The target is a sequence from the CHU large protein of Geofilum rubicundum. Its site is a set of strands and adjoining loops where hydrophobic side chains lie among positively charged arginines.

Target sequence: MGCEDTYTLNEVLKVEQGGEVVFPNAFTPNPEGPSGGRYEYGSPRNTVFYPSTQKGVVEYQLQIFTRWGEIIFESDDVEIGWDGYHNNTLAPQGVYIWRVRYKTADGQVRIKAGDVTLIR

Starting design, an 81-residue minibinder: GYEERFVNYIFKSGVEITLRIEYYFDEDDGKEKALIFVEYSDGDGKESFVASVDDYKSREEVLKFVAEKAKELEAEYEANQ

In silico complex, binder last:
């Protein structure tokens, strides 16, 4: 019973389309008003909370909560993040909870959660 | 992947809540964790975040925590009536 033929087949079959989503741990919203959360070329990158890295994502849901549990932001678009505003008012400086559910091209669904600090 | 479980609890006021437990594997910490959410039957259909449970030896510990949170939510709700 040889393993060499199996090893060769496994190498050919190891082609995967993996994915990754990574978030920053802090950001500083634009105090001039809401932006809608889409990154604009030429704008400072740290004014919106969205993934610093993403690849291989085919489904995506980001949610932001206050530490008291209120949901204040949702997006299903990796290019639309939280601009730091809620009801057209700049959110208080502090720590917020983010949670993301995403699906990669290999069909796996993943959850990540963490904290983000809004710095005014 | 992840896995969901639901706990239904009825306040003495008649308000029903559904606590949703979301189990996931945290790759950074190398362990399973849980997120707890709640929806109120008299609410607007949106979930609220209740807690993150990061350290437990079994899911039974998470269920005990959820039961304690349900009672706390009832007490908080009744105090605001």
């Amino acid at each position: 019973m040889g393993c060499e033929d199996t090893y060769t087949l496994n190498e050919v079959l190891k082609v995967e389309q993996g994915g990754e989503v990574v978030f920053p741990n802090a950001f500083t919203p634009n105090p001039e008003g809401p932006s809608g959360g889409r990154y604009e070329y030429g704008s400072p990158r740290n004014t919106v909370f969205y993934p610093s890295t993403q690849k291989g994502v085919v489904e995506y849901q980001l949610q932001i909560f206050t530490r008291w549990g209120e949901i204040i932001f949702e997006s299903d678009d990796v290019e639309i993040g939280w601009d730091g505003y809620h009801n057209n008012t700049l959110a208080p400086q502090g720590v917020y909870i983010w949670r993301v559910r995403y699906k990669t091209a290999d069909g796996q669904v993943r959850i990540k959660a963490g904290d983000v600090t809004l710095i005014r | 992947g992840y896995e969901e479980r639901f706990v239904n609890y009825i306040f003495k006021s008649g308000v029903e809540i559904t606590l949703r437990i979301e189990y996931y594997f945290d790759e950074d910490d190398g362990k399973e964790k849980a997120l707890i959410f709640v929806e109120y039957s008299d609410g607007d259909g949106k979930e609220s975040f209740v807690a993150s449970v990061d350290d437990y030896k079994s899911r039974e510990e998470v269920l005990k925590f959820v039961a304690e949170k349900a009672k706390e939510l009832e007490a908080e709700y009744e105090a605001n009536q």

At the outset, the binder lays its own strands against this surface, while its Tyr2 rests on the target's Arg101, Val109 and Ile111. Every structure and binding outcome here is computed, not measured. Each mutant is made from the best design so far, the incumbent, and all substitutions are in the binder.

The first mutant combines p.Arg5Glu, p.Glu39Lys and p.Phe49Tyr. Of the old residues, only Phe49 engages the target, packing against Phe65, Gly69 and Ile97 and sharing a backbone hydrogen bond with Gly69. Predicted binding improves, and the mutant becomes the incumbent. Tyr49 keeps the same contacts, while binder Gly1 loses a backbone hydrogen bond to target Val109 and binder Glu22 no longer rests on target Ile111. The contacts do not explain the gain.

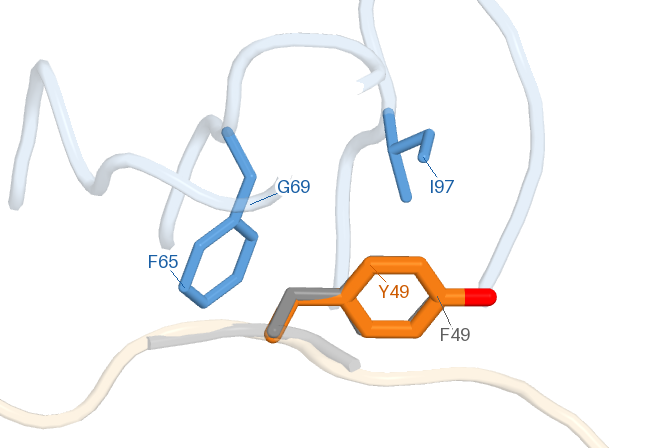
The p.Phe49Tyr substitution, with the old side chain gray, the new one orange, and target Phe65, Gly69 and Ile97 blue. These views use one predicted model apiece and draw its polar contacts as dashes; the discussion ignores those that don't recur across predictions.

Next come p.Ile10Thr, p.Tyr23Phe and p.Glu47Tyr, at strand positions where only Glu47 reaches the target, grazing its Phe65 and Ile71. After these substitutions, the binder is expected to bind tighter, and all three are kept. Tyr47 makes the same faint contact. An uncharged ring may suit these hydrophobic neighbours better than a carboxylate, though its effect is not isolated.

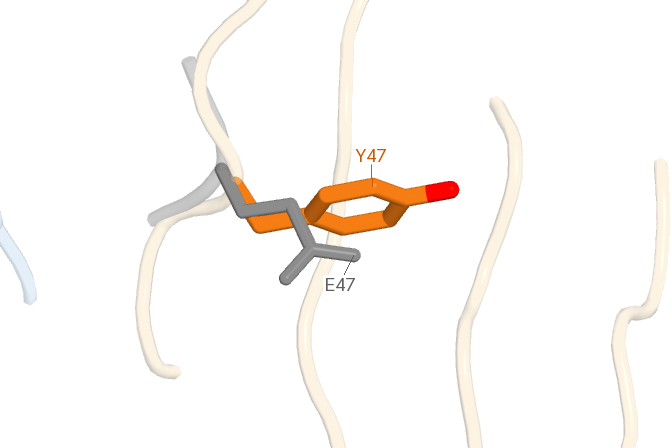
The p.Glu47Tyr substitution, with no target residue near enough to draw.

The pair p.Tyr9His and p.Val50Leu alters residues on the first and fourth strands that have no lasting target contact. This mutant is predicted to associate more readily than the incumbent and replaces it. Neither new side chain engages the target, so the interface offers no explanation.

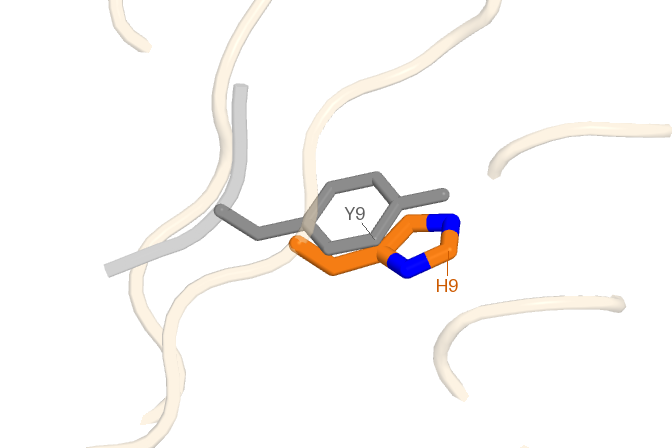
The p.Tyr9His substitution, with no target residue within drawing range.

With p.Glu22Ser, p.Glu27Asp and p.Phe37Val, three interface residues change. Binder Glu22 and Glu27 form salt bridges with target Arg99 and Arg110 respectively, and binder Phe37 lies against target Phe65 and Arg99. Computed binding deteriorates sharply, and the incumbent stays. No reliable bound arrangement emerges. All three side chains shrink and one loses its charge, so both ion pairing and packing may suffer.

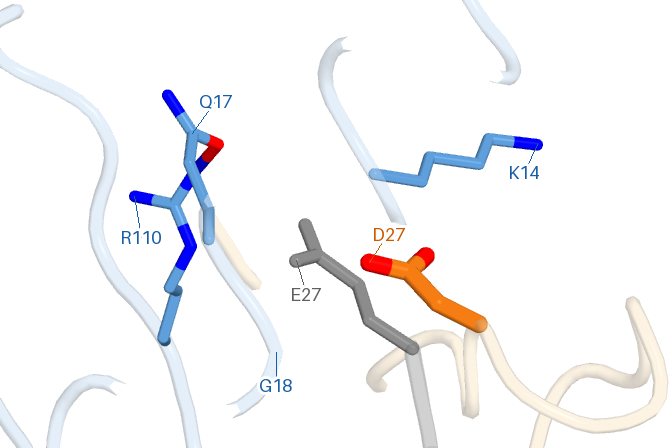
The p.Glu27Asp substitution, overlaid on the incumbent's pose near target Lys14, Gln17, Gly18 and Arg110.

Another mutant carries p.Glu22Asp, p.Tyr47Glu and p.Lys64Ala. Binder Glu22 pairs with target Arg99, binder Tyr47 brushes target Phe65 and Ile71, and Lys64, on the binder's helix, has no steady partner. The binder is now predicted to bind far more loosely, and the mutant is discarded. Asp22 still bridges to target Arg99, while Glu47 grazes only target Ile71. A salt bridge alone thus seems insufficient: the shorter aspartate may strain the fit, or the charge at 47 may be unwelcome.

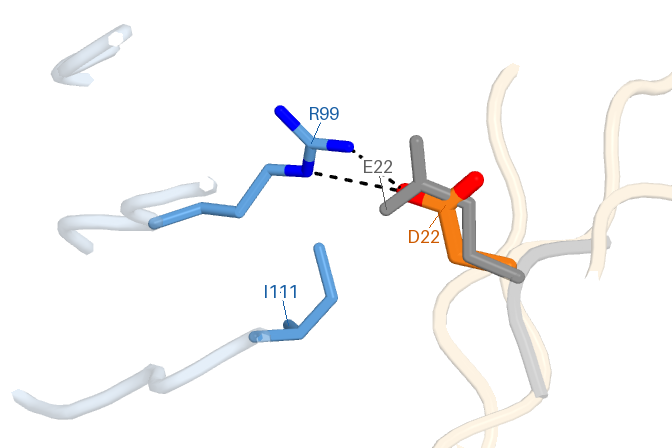
The p.Glu22Asp substitution beside target Arg99 and Ile111.

The set p.Glu27Arg, p.Tyr47Leu and p.Tyr49Leu replaces the partner of target Arg110 and both tyrosines near target Phe65. The mutant is modelled as associating less readily and is not kept. Arg27 packs against target Arg110, but brings like charges together. Leu47 remains a light contact, and Leu49 keeps the backbone bond to target Gly69 while losing its packing there. Binder Phe37 also parts from target Arg99. Repulsion and reduced aromatic surface are both plausible causes.

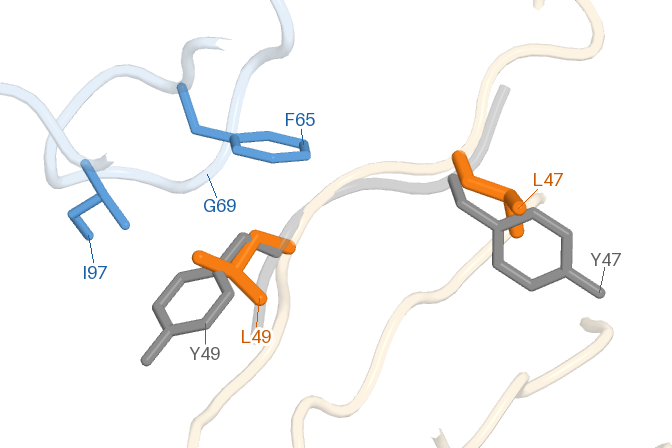
The p.Tyr49Leu and p.Tyr47Leu substitutions with target Phe65, Gly69 and Ile97.

In the next mutant, p.Tyr49Phe and p.Leu50Val restore starting residues, and p.Arg59Glu reverses a charge on the helix. Only Tyr49 among these touches the target, at Phe65, Gly69 and Ile97. Predicted binding holds about steady, so the incumbent remains. Phe49 reproduces the tyrosine's contacts, suggesting that the hydroxyl matters little.

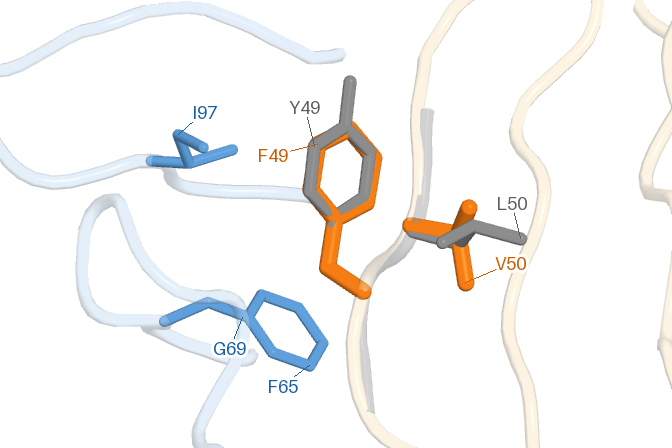
The p.Tyr49Phe and p.Leu50Val substitutions with target Phe65, Gly69 and Ile97.

The substitutions p.Glu4Ala and p.Glu22Arg remove two glutamates, the first without steady target contact and the second paired with target Arg99. Afterwards the binder is expected to bind much more loosely, and neither is retained. The complex cannot be modelled with confidence. Position 22 is the likelier cause, since a positive charge would now face the target's arginine.

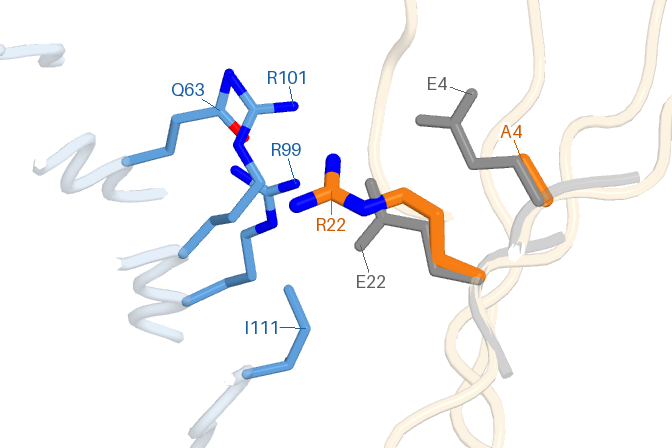
The p.Glu22Arg and p.Glu4Ala substitutions, overlaid on the incumbent's pose with target Gln63, Arg99, Arg101 and Ile111.

Next, p.Lys39Tyr, at a position with no lasting contact, joins p.Tyr47Glu and p.Tyr49Phe at the tyrosines beside target Phe65. The mutant is predicted to associate less readily and is set aside. Tyr39 finds no partner, Glu47 skims target Phe65 and Ile71, and Phe49 loses only its packing on target Gly69. Because phenylalanine is tolerated at 49 in an earlier mutant, suspicion falls on the carboxylate at 47, though Tyr39 cannot be excluded.

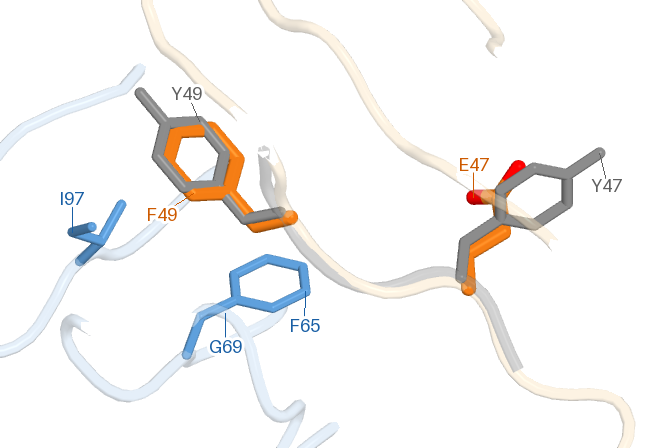
The p.Tyr49Phe and p.Tyr47Glu substitutions with target Phe65, Gly69 and Ile97.

The pair p.Val7Ile and p.Lys64Glu changes a strand residue and a helix residue, neither in steady contact with the target. Computed binding is essentially unchanged, and the incumbent stays. The new residues are equally uninvolved, which may be why added bulk and a reversed charge are tolerated.

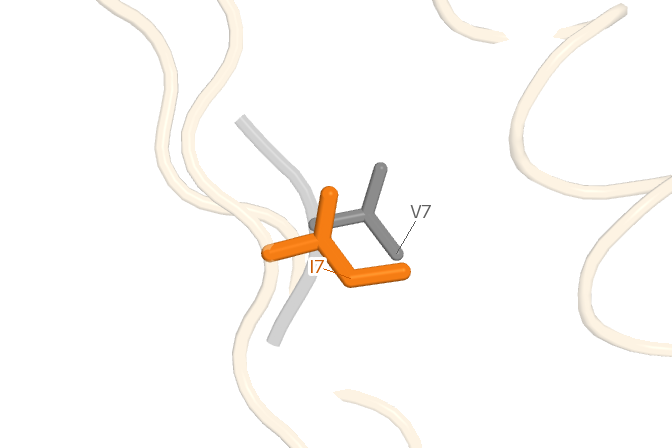
The p.Val7Ile substitution, with no target residue close enough to show.

With p.Glu4Asn, p.Glu22His and p.Glu27Gln, the binder gives up three negative charges, including the partners of target Arg99 and Arg110. It is then predicted to bind far more loosely, and the mutant is dropped. No dependable placement is found. Histidine and glutamine can form hydrogen bonds, but these probably cannot replace the attraction between carboxylate and arginine.

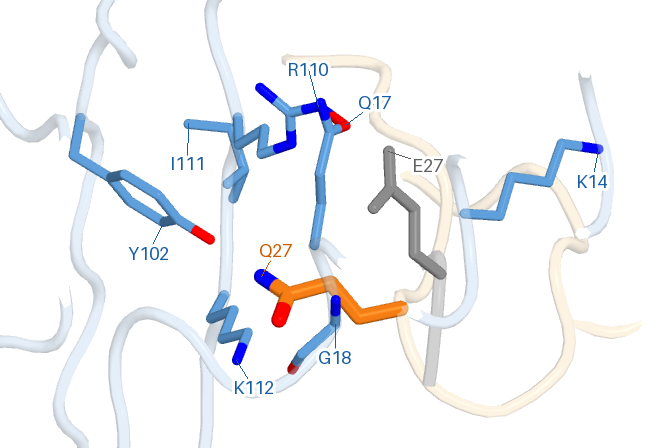
The p.Glu27Gln substitution, overlaid on the incumbent's pose among target residues including Tyr102, Arg110, Ile111 and Lys112.

Another mutant brings together p.Glu22Ile, p.Asp28Asn and p.Tyr49His. The two old acids form salt bridges with target Arg99 and Lys112 respectively, while the tyrosine covers target Phe65, Gly69 and Ile97. The mutant is expected to associate much less readily, leaving the incumbent in place. Its position on the target is uncertain. Removing two charge pairs and placing a smaller, more polar ring on a hydrophobic patch could each contribute.

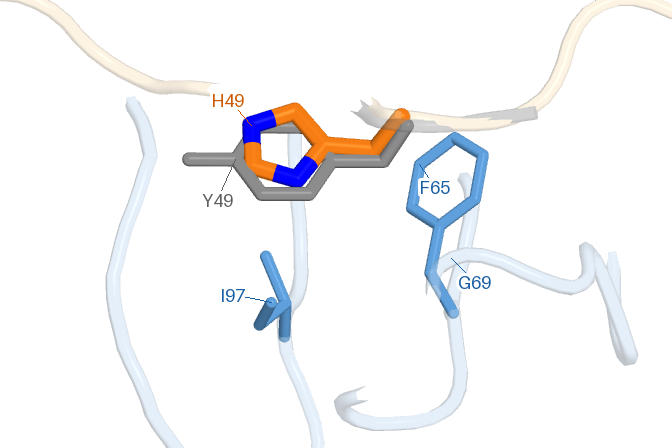
The p.Tyr49His substitution, overlaid on the incumbent's pose by target Phe65, Gly69 and Ile97.

The substitutions p.Glu27Gln, p.Leu35Asp and p.Phe37Leu affect the partner of target Arg110 and two third-strand residues. Binder Leu35 lies on target Arg99 and Ala113, and binder Phe37 on target Phe65 and Arg99. Predicted binding deteriorates greatly, and none is carried forward. No trustworthy complex results. Aspartate might seem a good neighbour for an arginine, but burying its charge where leucine packs may be costly, and the other substitutions may add to the loss.

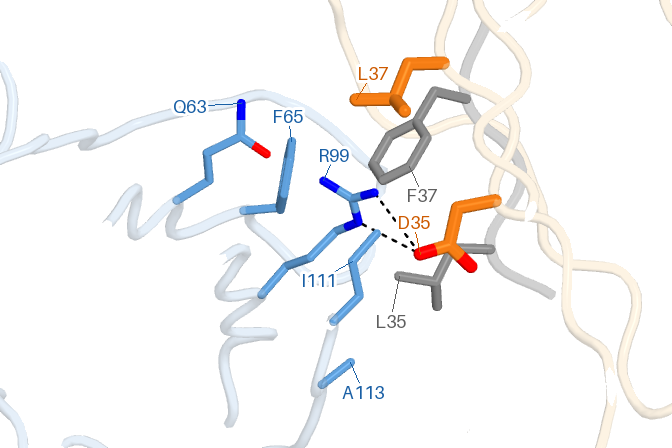
The p.Leu35Asp and p.Phe37Leu substitutions with target Gln63, Phe65, Arg99, Ile111 and Ala113.

Three tyrosines change in p.Tyr24Glu, p.Tyr47Gly and p.Tyr49His. The first rests on target Ile111, the second grazes target Phe65 and Ile71, and the third covers target Phe65, Gly69 and Ile97. After these substitutions, the modelled binder binds much more loosely, and the incumbent stands. The mutant has no well-defined docking position. Lost hydrophobic surface is a likely reason, and glycine may also loosen the fourth strand.

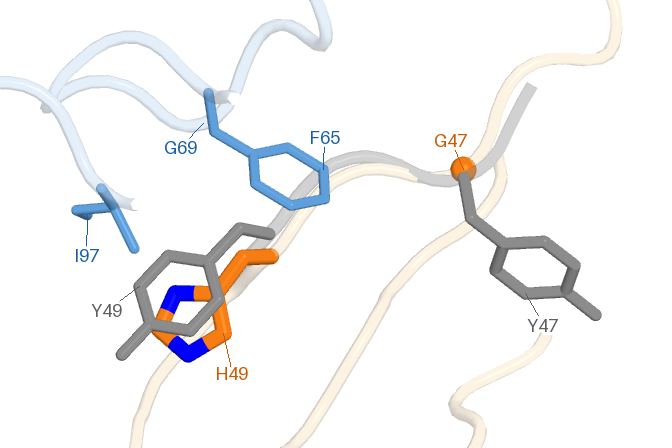
The p.Tyr49His and p.Tyr47Gly substitutions, overlaid on the incumbent's pose with target Phe65, Gly69 and Ile97.

In the combination p.His9Tyr, p.Glu22Asp and p.Glu74Asp, only position 22 has a steady target partner, Arg99. The mutant is predicted to associate far less readily and is not adopted. Its contacts cannot be assigned reliably. Aspartate at 22 again accompanies a large loss, with different companions, suggesting that reach matters as well as charge.

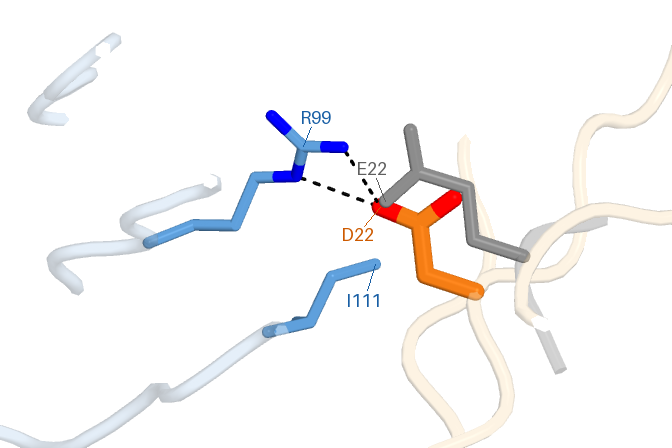
The p.Glu22Asp substitution near target Arg99 and Ile111.

The set p.Asn8Thr, p.Ser41Leu and p.Asp44Ser changes one strand residue and two loop residues, all without lasting target contact. Computed binding improves, and this mutant becomes the incumbent. The new residues make no steady contacts themselves, but binder Tyr40 now packs against target Ile71 and forms a hydrogen bond to its backbone. The loop substitutions may help position this tyrosine, although no single one can be credited.

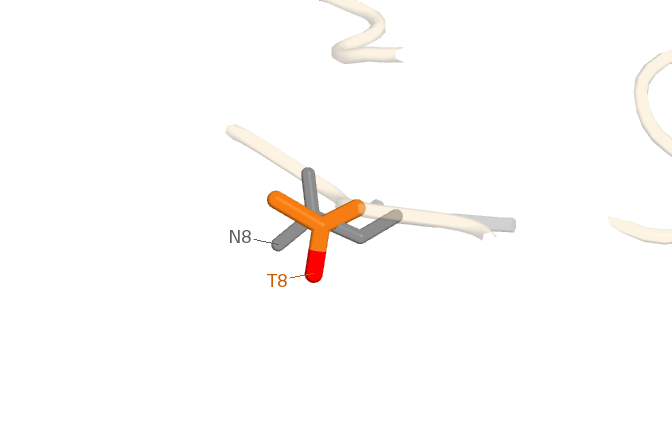
The p.Asn8Thr substitution, with no target residue near enough to appear.

That mutant is the best design overall, with a confidently modelled interface and far better predicted binding than the start. It carries p.Arg5Glu, p.Asn8Thr, p.Tyr9His, p.Ile10Thr, p.Tyr23Phe, p.Glu39Lys, p.Ser41Leu, p.Asp44Ser, p.Glu47Tyr, p.Phe49Tyr and p.Val50Leu.

Final sequence: GYEEEFVTHTFKSGVEITLRIEFYFDEDDGKEKALIFVKYLDGSGKYSYLASVDDYKSREEVLKFVAEKAKELEAEYEANQ

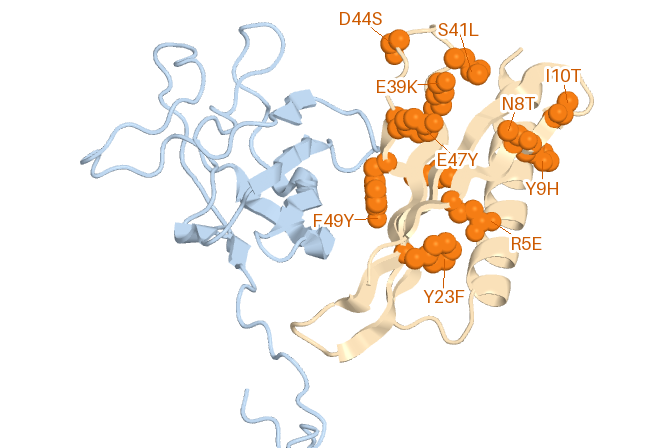
The final complex, with the target pale blue, the binder pale orange, and side chains that differ from the start as orange spheres.

Against this target, the predictions most consistently favor glutamate at binder position 22, opposite target Arg99. Every mutant that replaces it, even with aspartate, fares far worse, although none changes it alone. They also favor glutamate at 27 facing target Arg110, and tyrosine or phenylalanine at 49, covering target Phe65 and Ile97 while its backbone bonds to target Gly69. Binder Tyr2, Tyr24, Leu35 and Phe37 supply the surrounding hydrophobic packing, with Tyr40 on target Ile71 and tyrosine preferred at the peripheral position 47. Residues without direct contacts offer room for variation and may help position those that have them. What the predictions disfavor is shortening, neutralizing or reversing the acids that face the arginines, shrinking the interface aromatics, and putting carboxylates at binder positions 24, 35 or 47.